# Side-chain requirements of a nanobody against a DUF5069 protein

A protein surface that mixes aromatic and aliphatic side chains with charges of both signs poses a difficult problem for a binder, which must cover the nonpolar groups without stranding a charge or placing like charges together. The site studied here, on a DUF5069 domain-containing protein from a Verrucomicrobiales bacterium, was such a surface, built from helices and loops. All structures and binding effects below were predicted by a model, and experiments might show something different.

Target sequence: MTLLMASIGYFWVETAHSGLIVDNVSIMFFVSQSLLTFAQYCGEYRPVSDVTYPRSPREQMAGWCWLPRFVDKIRLNAAGKLHPDYQPNFCHKGFDLAWLEAAGLEGDAFVRMVEATVTDGEVCDWVSRNARASDADKEAFREKMEFYGRDESNAELRALLQKRKENAGLGDRDDIQCFVDYIEADEGRS

Starting nanobody (VHH) sequence: QVQLQESGGGLVQAGGSLRLSCAASGSTLIFYSTGWYRQAPGKQRELVAVIYSTSKYYADSVKGRFTISRDNAKNTVYLQMDSLRPEDTAVYYCNADVFGGDWLDYWGQGTQVTVSS

The predicted pose of the binder on its target:
Amino acid sequence: MTLLMASIGYFWVETAHSGLIVDNVSIMFFVSQSLLTFAQYCGEYRPVSDVTYPRSPREQMAGWCWLPRFVDKIRLNAAGKLHPDYQPNFCHKGFDLAWLEAAGLEGDAFVRMVEATVTDGEVCDWVSRNARASDADKEAFREKMEFYGRDESNAELRALLQKRKENAGLGDRDDIQCFVDYIEADEGRS
Amino acid sequence: QVQLQESGGGLVQAGGSLRLSCAASGSTLIFYSTGWYRQAPGKQRELVAVIYSTSKYYADSVKGRFTISRDNAKNTVYLQMDSLRPEDTAVYYCNADVFGGDWLDYWGQGTQVTVSS
């Protein structure tokens, strides 16, 4: 029966992409009716549940890129399933902090709200009521995110991107031209 | 490759002040989310303060007492710690992160801060 995939440990929970974790113990979830992570793979194969990636930086909620990914990191962390590489203090650094600044939101309050909710709809409702950003501000954030690492005049950041590609065995990938491209490849979406 | 060197730790009386420095080589800190973490004996490492672009974050336990800043000409991030308390006693670590929270970062070796009562 396909029910098992829907309830799966996600670290989620679904077959190919989107990493919504609602109930990490049954997690594995949540998959569409395509595959069983519960019965068919019980003794053998569980690589997805051992390393659950947050959603792509490019996925959007409430008109915001990054937001689905940020929500996933918060929920994985609350469930004790966030891979150590994503550090427990994620919400106060880098593009998490940049997103909060662009949205005009306070990080601890946002994290508490996400932890107190179970659905993306609840998050979208709260963000729409509390963020102070125009559609132009949301687009400016997306452009900044997509441009990070792409600027040829920033030789140091370009060299760092190339170094990361090489360390991951992706050095020959000419389609990786910014850090978001790198994240997509490193997490297996491209 | 970024190398981070902390300095400025030491012993200070409660109510006193210290300024920690984190000097970087191998890359320019302006491109990083740079922060200070601390770890007291027997406790987990906790975030104290972060600076990224012009945005700053402080843990609630240090708001109003600690100030993070960056001197781009010296490629150095500072943590000014005022009104120090014994519970601020810890090893303080500098961290630089290219893409916040999603990747392993560069860390300094740590500098000890001890606040006596």

Residues are numbered sequentially along each chain, without an antibody numbering scheme. Each round introduced one or two mutations into the current lead, the best design up to that point, and was judged against it. The first lead was the starting nanobody, for which no reliable binding position could be modelled.

## The three binding loops

In round 1, the mutation of Tyr32 to Arg in the binder's CDR1 was computed to be unfavorable. It replaced an aromatic ring with a flexible cation, but neither version docked convincingly, so no contact could account for the difference.

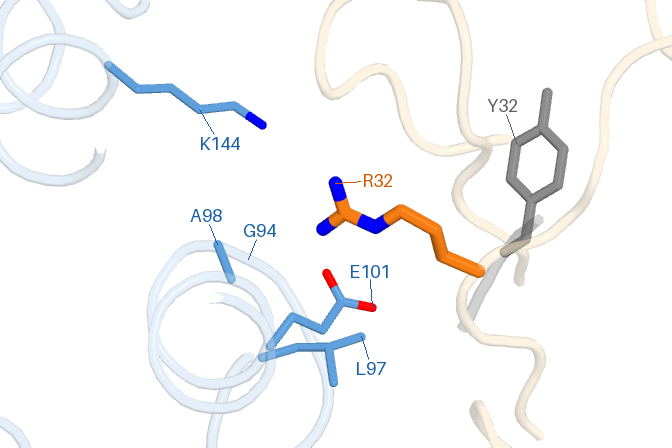
Tyr32 to Arg in superposed models near target Gly94, Leu97 and Glu101, with the old side chain gray, the new one orange and target residues blue. Here and below, any dashes link polar atoms that lie close in one sampled model; the discussion ignores those that don't recur across predictions.

Round 2 changed Asp102 to Leu in CDR3, and the variant was predicted to bind worse. Exchanging this acid for a hydrocarbon left the placement of the nanobody unresolved.

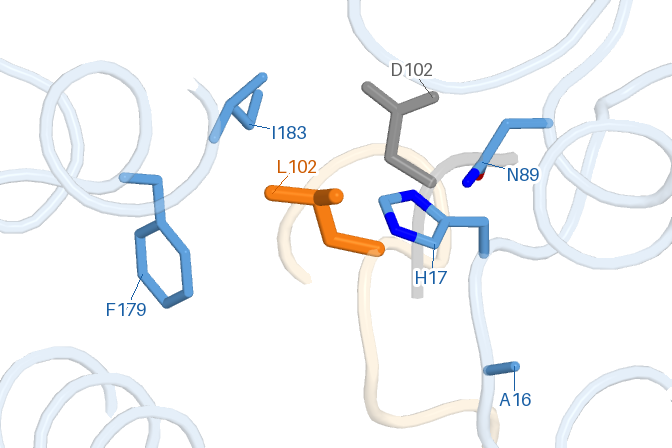
Asp102 to Leu in superposed models, with target Asn89, Phe179 and Ile183.

Asn95 to Leu, at the base of CDR3, was predicted to be damaging in round 3. The mutation removed an amide capable of hydrogen bonding, although the models were too uncertain to identify a partner.

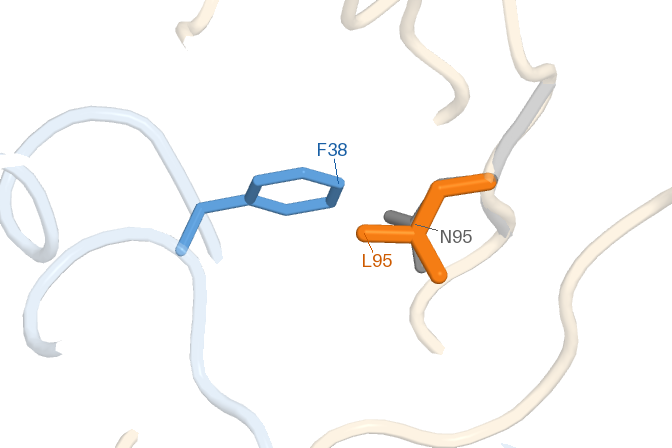
Asn95 to Leu in superposed models, with target Phe38.

In round 4, Tyr52 to Ile in CDR2 was computed to be unfavorable. A branched side chain took the place of a flat ring, again with no dependable complex to interpret.

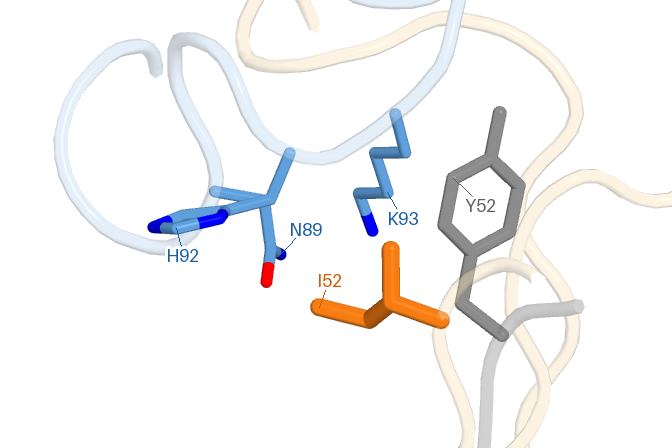
Tyr52 to Ile in superposed models, with target Asn89, His92 and Lys93.

Round 5 introduced Ser27 to Arg in CDR1, which was predicted to bind worse. The added length and charge did not settle the binder on the target, and the starting sequence remained the current lead.

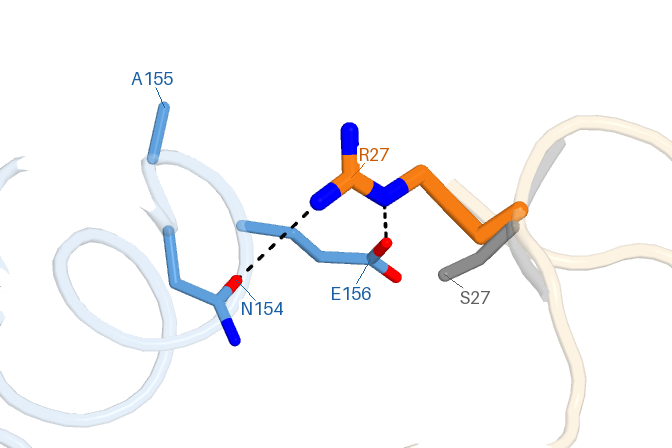
Ser27 to Arg in superposed models, with target Asn154, Ala155 and Glu156.

In round 6, Asp97 to Ala in CDR3 was predicted to be highly advantageous. The nanobody now adopted a well-defined position, with the alanine methyl resting against the target's Pro88. A carboxylate is costly to remove from water, and a proline ring offers it no hydrogen bond in return, so the aspartate had plausibly obstructed a close approach. This variant became the current lead.

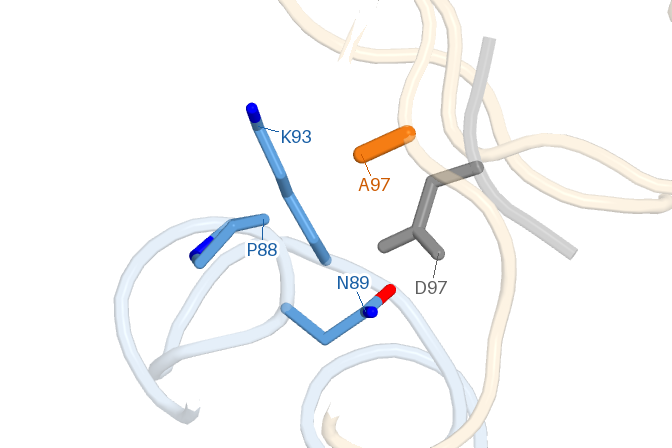
Asp97 to Ala, with target Pro88, Asn89 and Lys93.

## The Pro88 loop and neighboring surfaces

Round 7 combined Tyr57 to Met in CDR2 with Val98 to Met in CDR3, and the pair was predicted to bind much worse. In the current lead, Tyr57 lay against the target's His92, while Val98 formed a backbone hydrogen bond to the target's Asn89. The variant had no stable predicted placement. Losing the ring contact may have mattered, but the two mutations could not be separated.

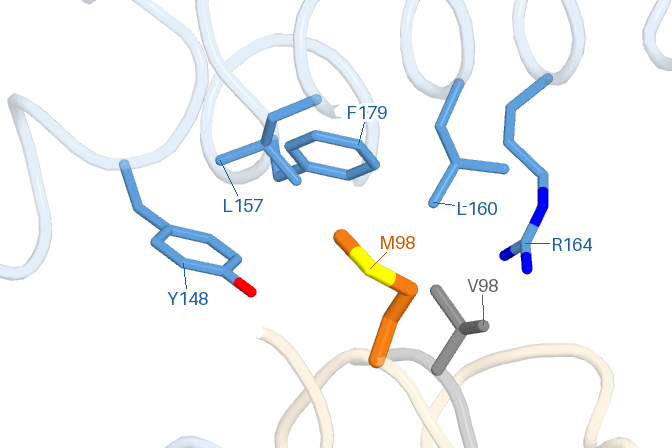
Val98 to Met, with target Tyr148, Leu157, Leu160, Arg164 and Phe179.

Asp105 to Tyr in CDR3, tested in round 8, was computed to be strongly unfavorable. The aspartate had only grazed the target's Pro88, yet with tyrosine the complex could no longer be modelled reliably. So marginal a contact did not explain the loss; the added bulk or missing charge may have altered the loop.

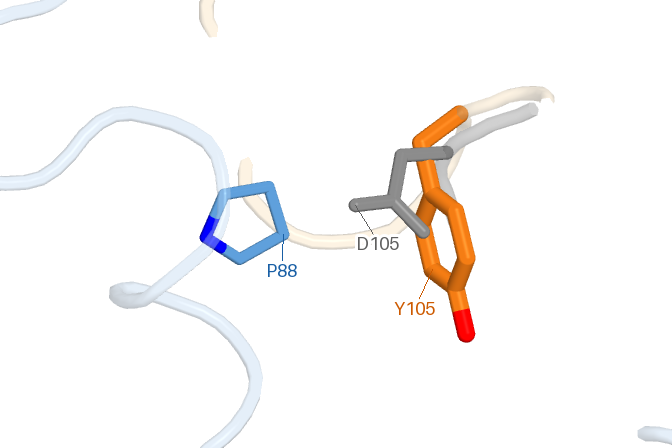
Asp105 to Tyr in superposed models, with target Pro88.

In round 9, Gly100 to Arg in CDR3 was predicted to be severely damaging. The glycine had made light contact with the target's Asn89 and Ile183, whereas the arginine variant lacked a defined binding position. There may have been no room for a side chain, or the loop may have needed a backbone shape that glycine readily adopts.

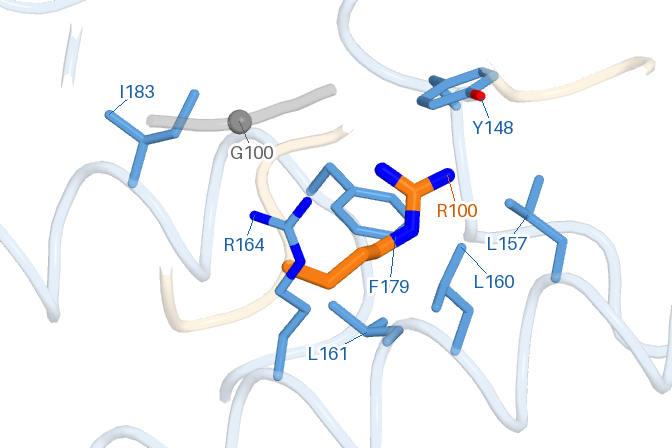
Gly100 to Arg in superposed models, with target Tyr148, Leu160, Arg164, Phe179 and Ile183.

Round 10 changed Phe31 to Leu in CDR1, and the design was predicted to bind far worse. The phenyl ring had covered the target's Asn154, Glu156 and Leu157, and no convincing complex survived its replacement. Because leucine is also hydrophobic, the size and flat shape of the ring were probably what suited this surface.

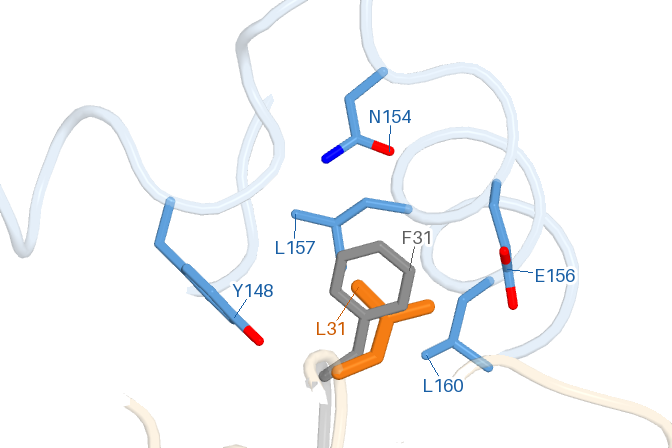
Phe31 to Leu in superposed models, with target Asn154, Glu156, Leu157 and Leu160.

Round 11 paired Ser27 to Gly in CDR1 with Asp105 to Thr in CDR3, a combination computed to be very unfavorable. The docking became uncertain. Glycine lacked the hydroxyl with which Ser27 had hydrogen bonded to the target's Glu156, and threonine removed the charge beside the target's Pro88. Either mutation, or both, could have been responsible.

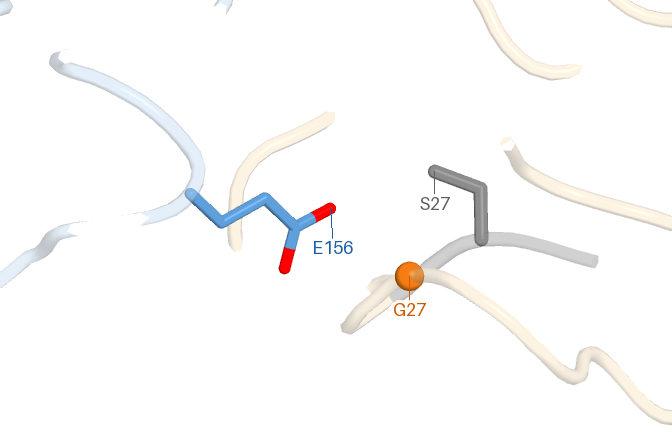
Ser27 to Gly, with target Glu156.

In round 12, Ala97 to Ile was predicted to be highly damaging. The binder lost the defined placement in which its alanine met the target's Pro88. Since both aspartate and isoleucine fared much worse than alanine, the likeliest shared explanation was a shortage of space, which a nonpolar side chain alone could not overcome.

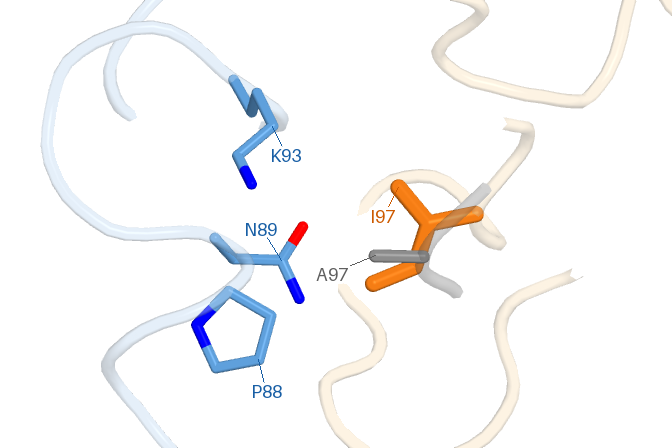
Ala97 to Ile, with target Pro88, Asn89 and Lys93.

Asp105 to Glu was predicted to be tolerated in round 13, with essentially no change. The longer acid made fuller contact with the target's Pro88, but the hydrogen bond from the binder's Asn95 to the target's Lys93 disappeared, and these effects may have cancelled. Of the replacements at position 105, only this one retained both the charge and a defined complex, suggesting a preference for an acid. The current lead kept Asp105.

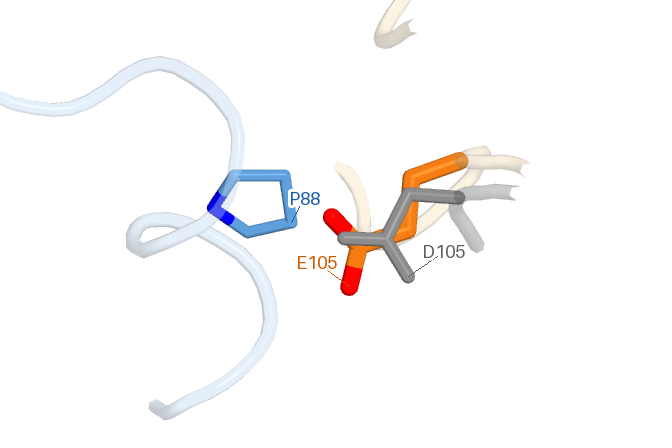
Asp105 to Glu, with target Pro88.

## The surroundings of Arg164 and the Lys93 loop

Round 14 introduced Val98 to Leu and Leu104 to Glu, both in CDR3, and together they were predicted to bind far better. Leu98 preserved the backbone hydrogen bond to the target's Asn89 and additionally reached its Leu160. Position 104 still brushed the target's Pro88, but the glutamate also came just within reach of its Arg164. Elsewhere, the binder's Tyr57 gained a hydrogen bond to the target's Asp108. Extra nonpolar contact and complementary charge were both plausible contributors, though neither mutation was tested alone. Both were carried into the current lead.

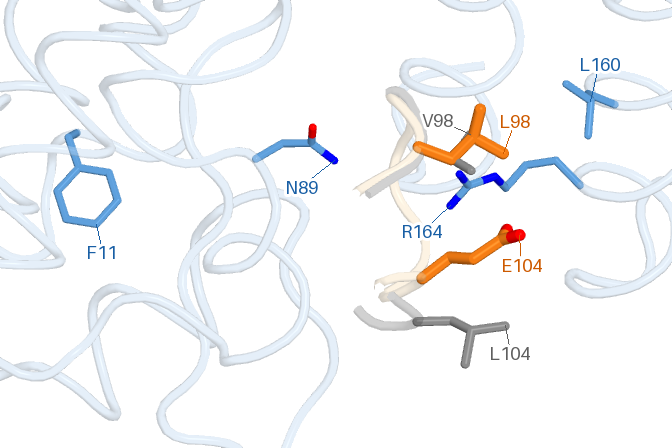
Val98 to Leu and Leu104 to Glu, with target Phe11, Asn89, Leu160 and Arg164.

In round 15, Tyr52 to Arg in CDR2 was computed to be strongly unfavorable. The tyrosine had rested on the target's Gly94, Phe95 and Ala98, while the arginine variant could not be placed with confidence. Together with the earlier isoleucine result, this suggested that the largely nonpolar patch was best served by an aromatic ring.

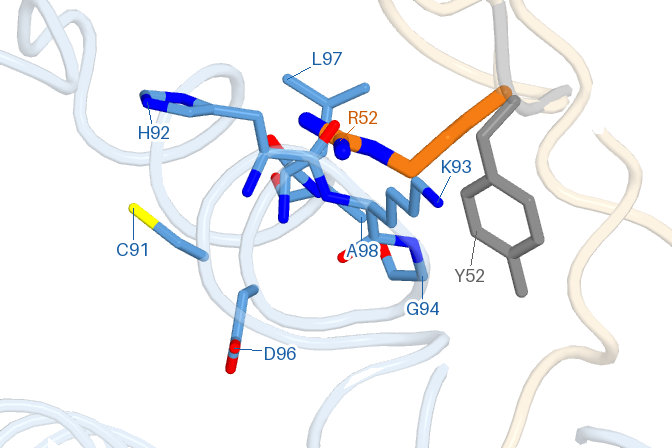
Tyr52 to Arg in superposed models, with target His92, Lys93, Gly94, Leu97 and Ala98.

Round 16 changed Asp102 to Arg in CDR3, which was predicted to be advantageous. The aspartate had sat near the target's Asp186, where like charges would repel. Arginine instead formed salt bridges with the target's Asp85 and Asp186 and lay along its Asp85 and Tyr86. The backbones of the binder's Arg102 and Trp103 also gained hydrogen bonds to the target's Arg164. The benefit probably came from turning repulsion into attraction. Merely removing the charge with leucine had not helped, although that test used the poorly docked starting design. The arginine variant became the current lead.

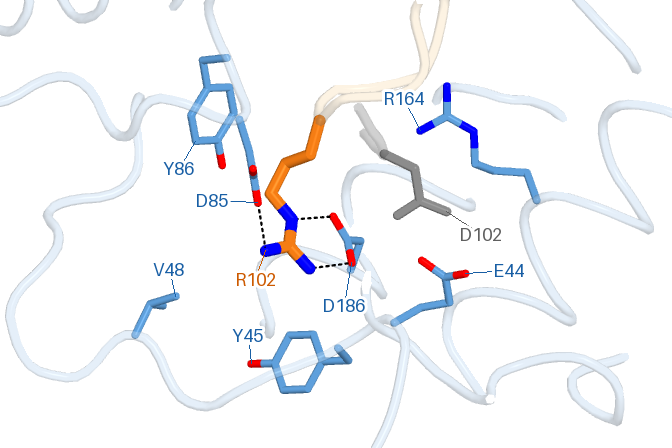
Asp102 to Arg, with target Asp85, Tyr86, Arg164 and Asp186.

Ser33 to Arg in CDR1 was predicted in round 17 to bind much worse. The serine had fitted against the target's Lys93 and hydrogen bonded to the backbone of its Gly94. With arginine, no reliable complex emerged, perhaps because a long cation was both too large for this spot and repelled by the lysine.

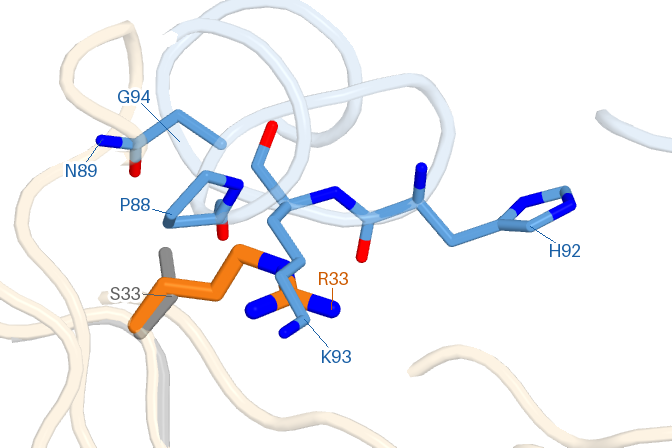
Ser33 to Arg in superposed models, with target His92, Lys93 and Gly94.

## The assembled interface

The best design overall came from round 16 and carried Asp97 to Ala, Val98 to Leu, Asp102 to Arg and Leu104 to Glu, all in CDR3. It was predicted to bind far better than the starting nanobody, through a confidently modelled interface.

Final sequence: QVQLQESGGGLVQAGGSLRLSCAASGSTLIFYSTGWYRQAPGKQRELVAVIYSTSKYYADSVKGRFTISRDNAKNTVYLQMDSLRPEDTAVYYCNAALFGGRWEDYWGQGTQVTVSS

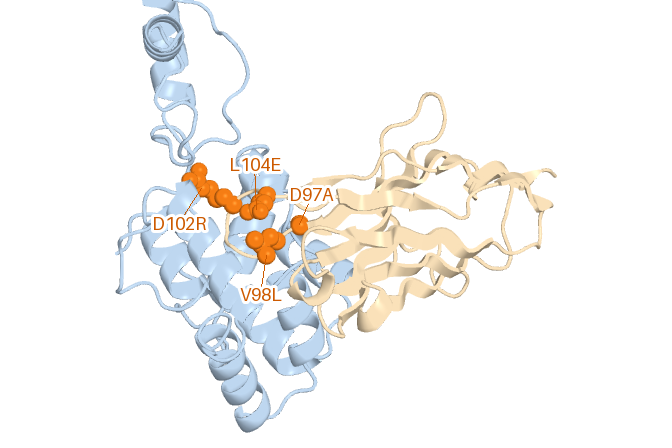
The whole final complex, with the target pale blue, the binder pale orange and the side chains that differ from the start as orange spheres.

In this model, CDR3 provided much of the nonpolar contact. The binder's Phe99, which was never mutated, nestled among the target's Trp66, Phe95, Tyr148, Phe179 and Ile183. The target's Arg164 hydrogen bonded to the CDR3 backbone and now formed a salt bridge with the binder's Glu104. The framework also took part, with Tyr37 hydrogen bonding to the target's Lys93 and Lys63 pairing with its Glu106. One possible weakness remained untested: the binder's Asp60 lay near the target's acidic Glu106 and Asp108.

## What the target asks of a binder

In the binder's CDR3, the predictions favored a very small nonpolar residue at position 97 against the target's Pro88, glycine at 100, and arginine at 102 facing the target's Asp85 and Asp186. They also favored leucine at 98 and glutamate at 104 as a pair, directed toward the target's Leu160 and Arg164, and either acid at 105.

In the other loops, they favored aromatic rings at binder positions 31 and 52, over the target's Leu157 and Phe95 respectively, and a small hydrogen-bonding residue at 33. The modelled contacts also argued for keeping the binder's Phe99, Tyr57 and Asn95, along with Ser27 and Thr28, whose hydroxyls engaged the target's Glu156.

The predictions disfavored an acid or extra bulk at position 97, an acid at 102, tyrosine at 105, and replacement of the rings at 31 and 52. Arginine was disfavored at 27, 32, 33, 52 and 100, and was computed to help only at 102, where acidic target residues could pair with it.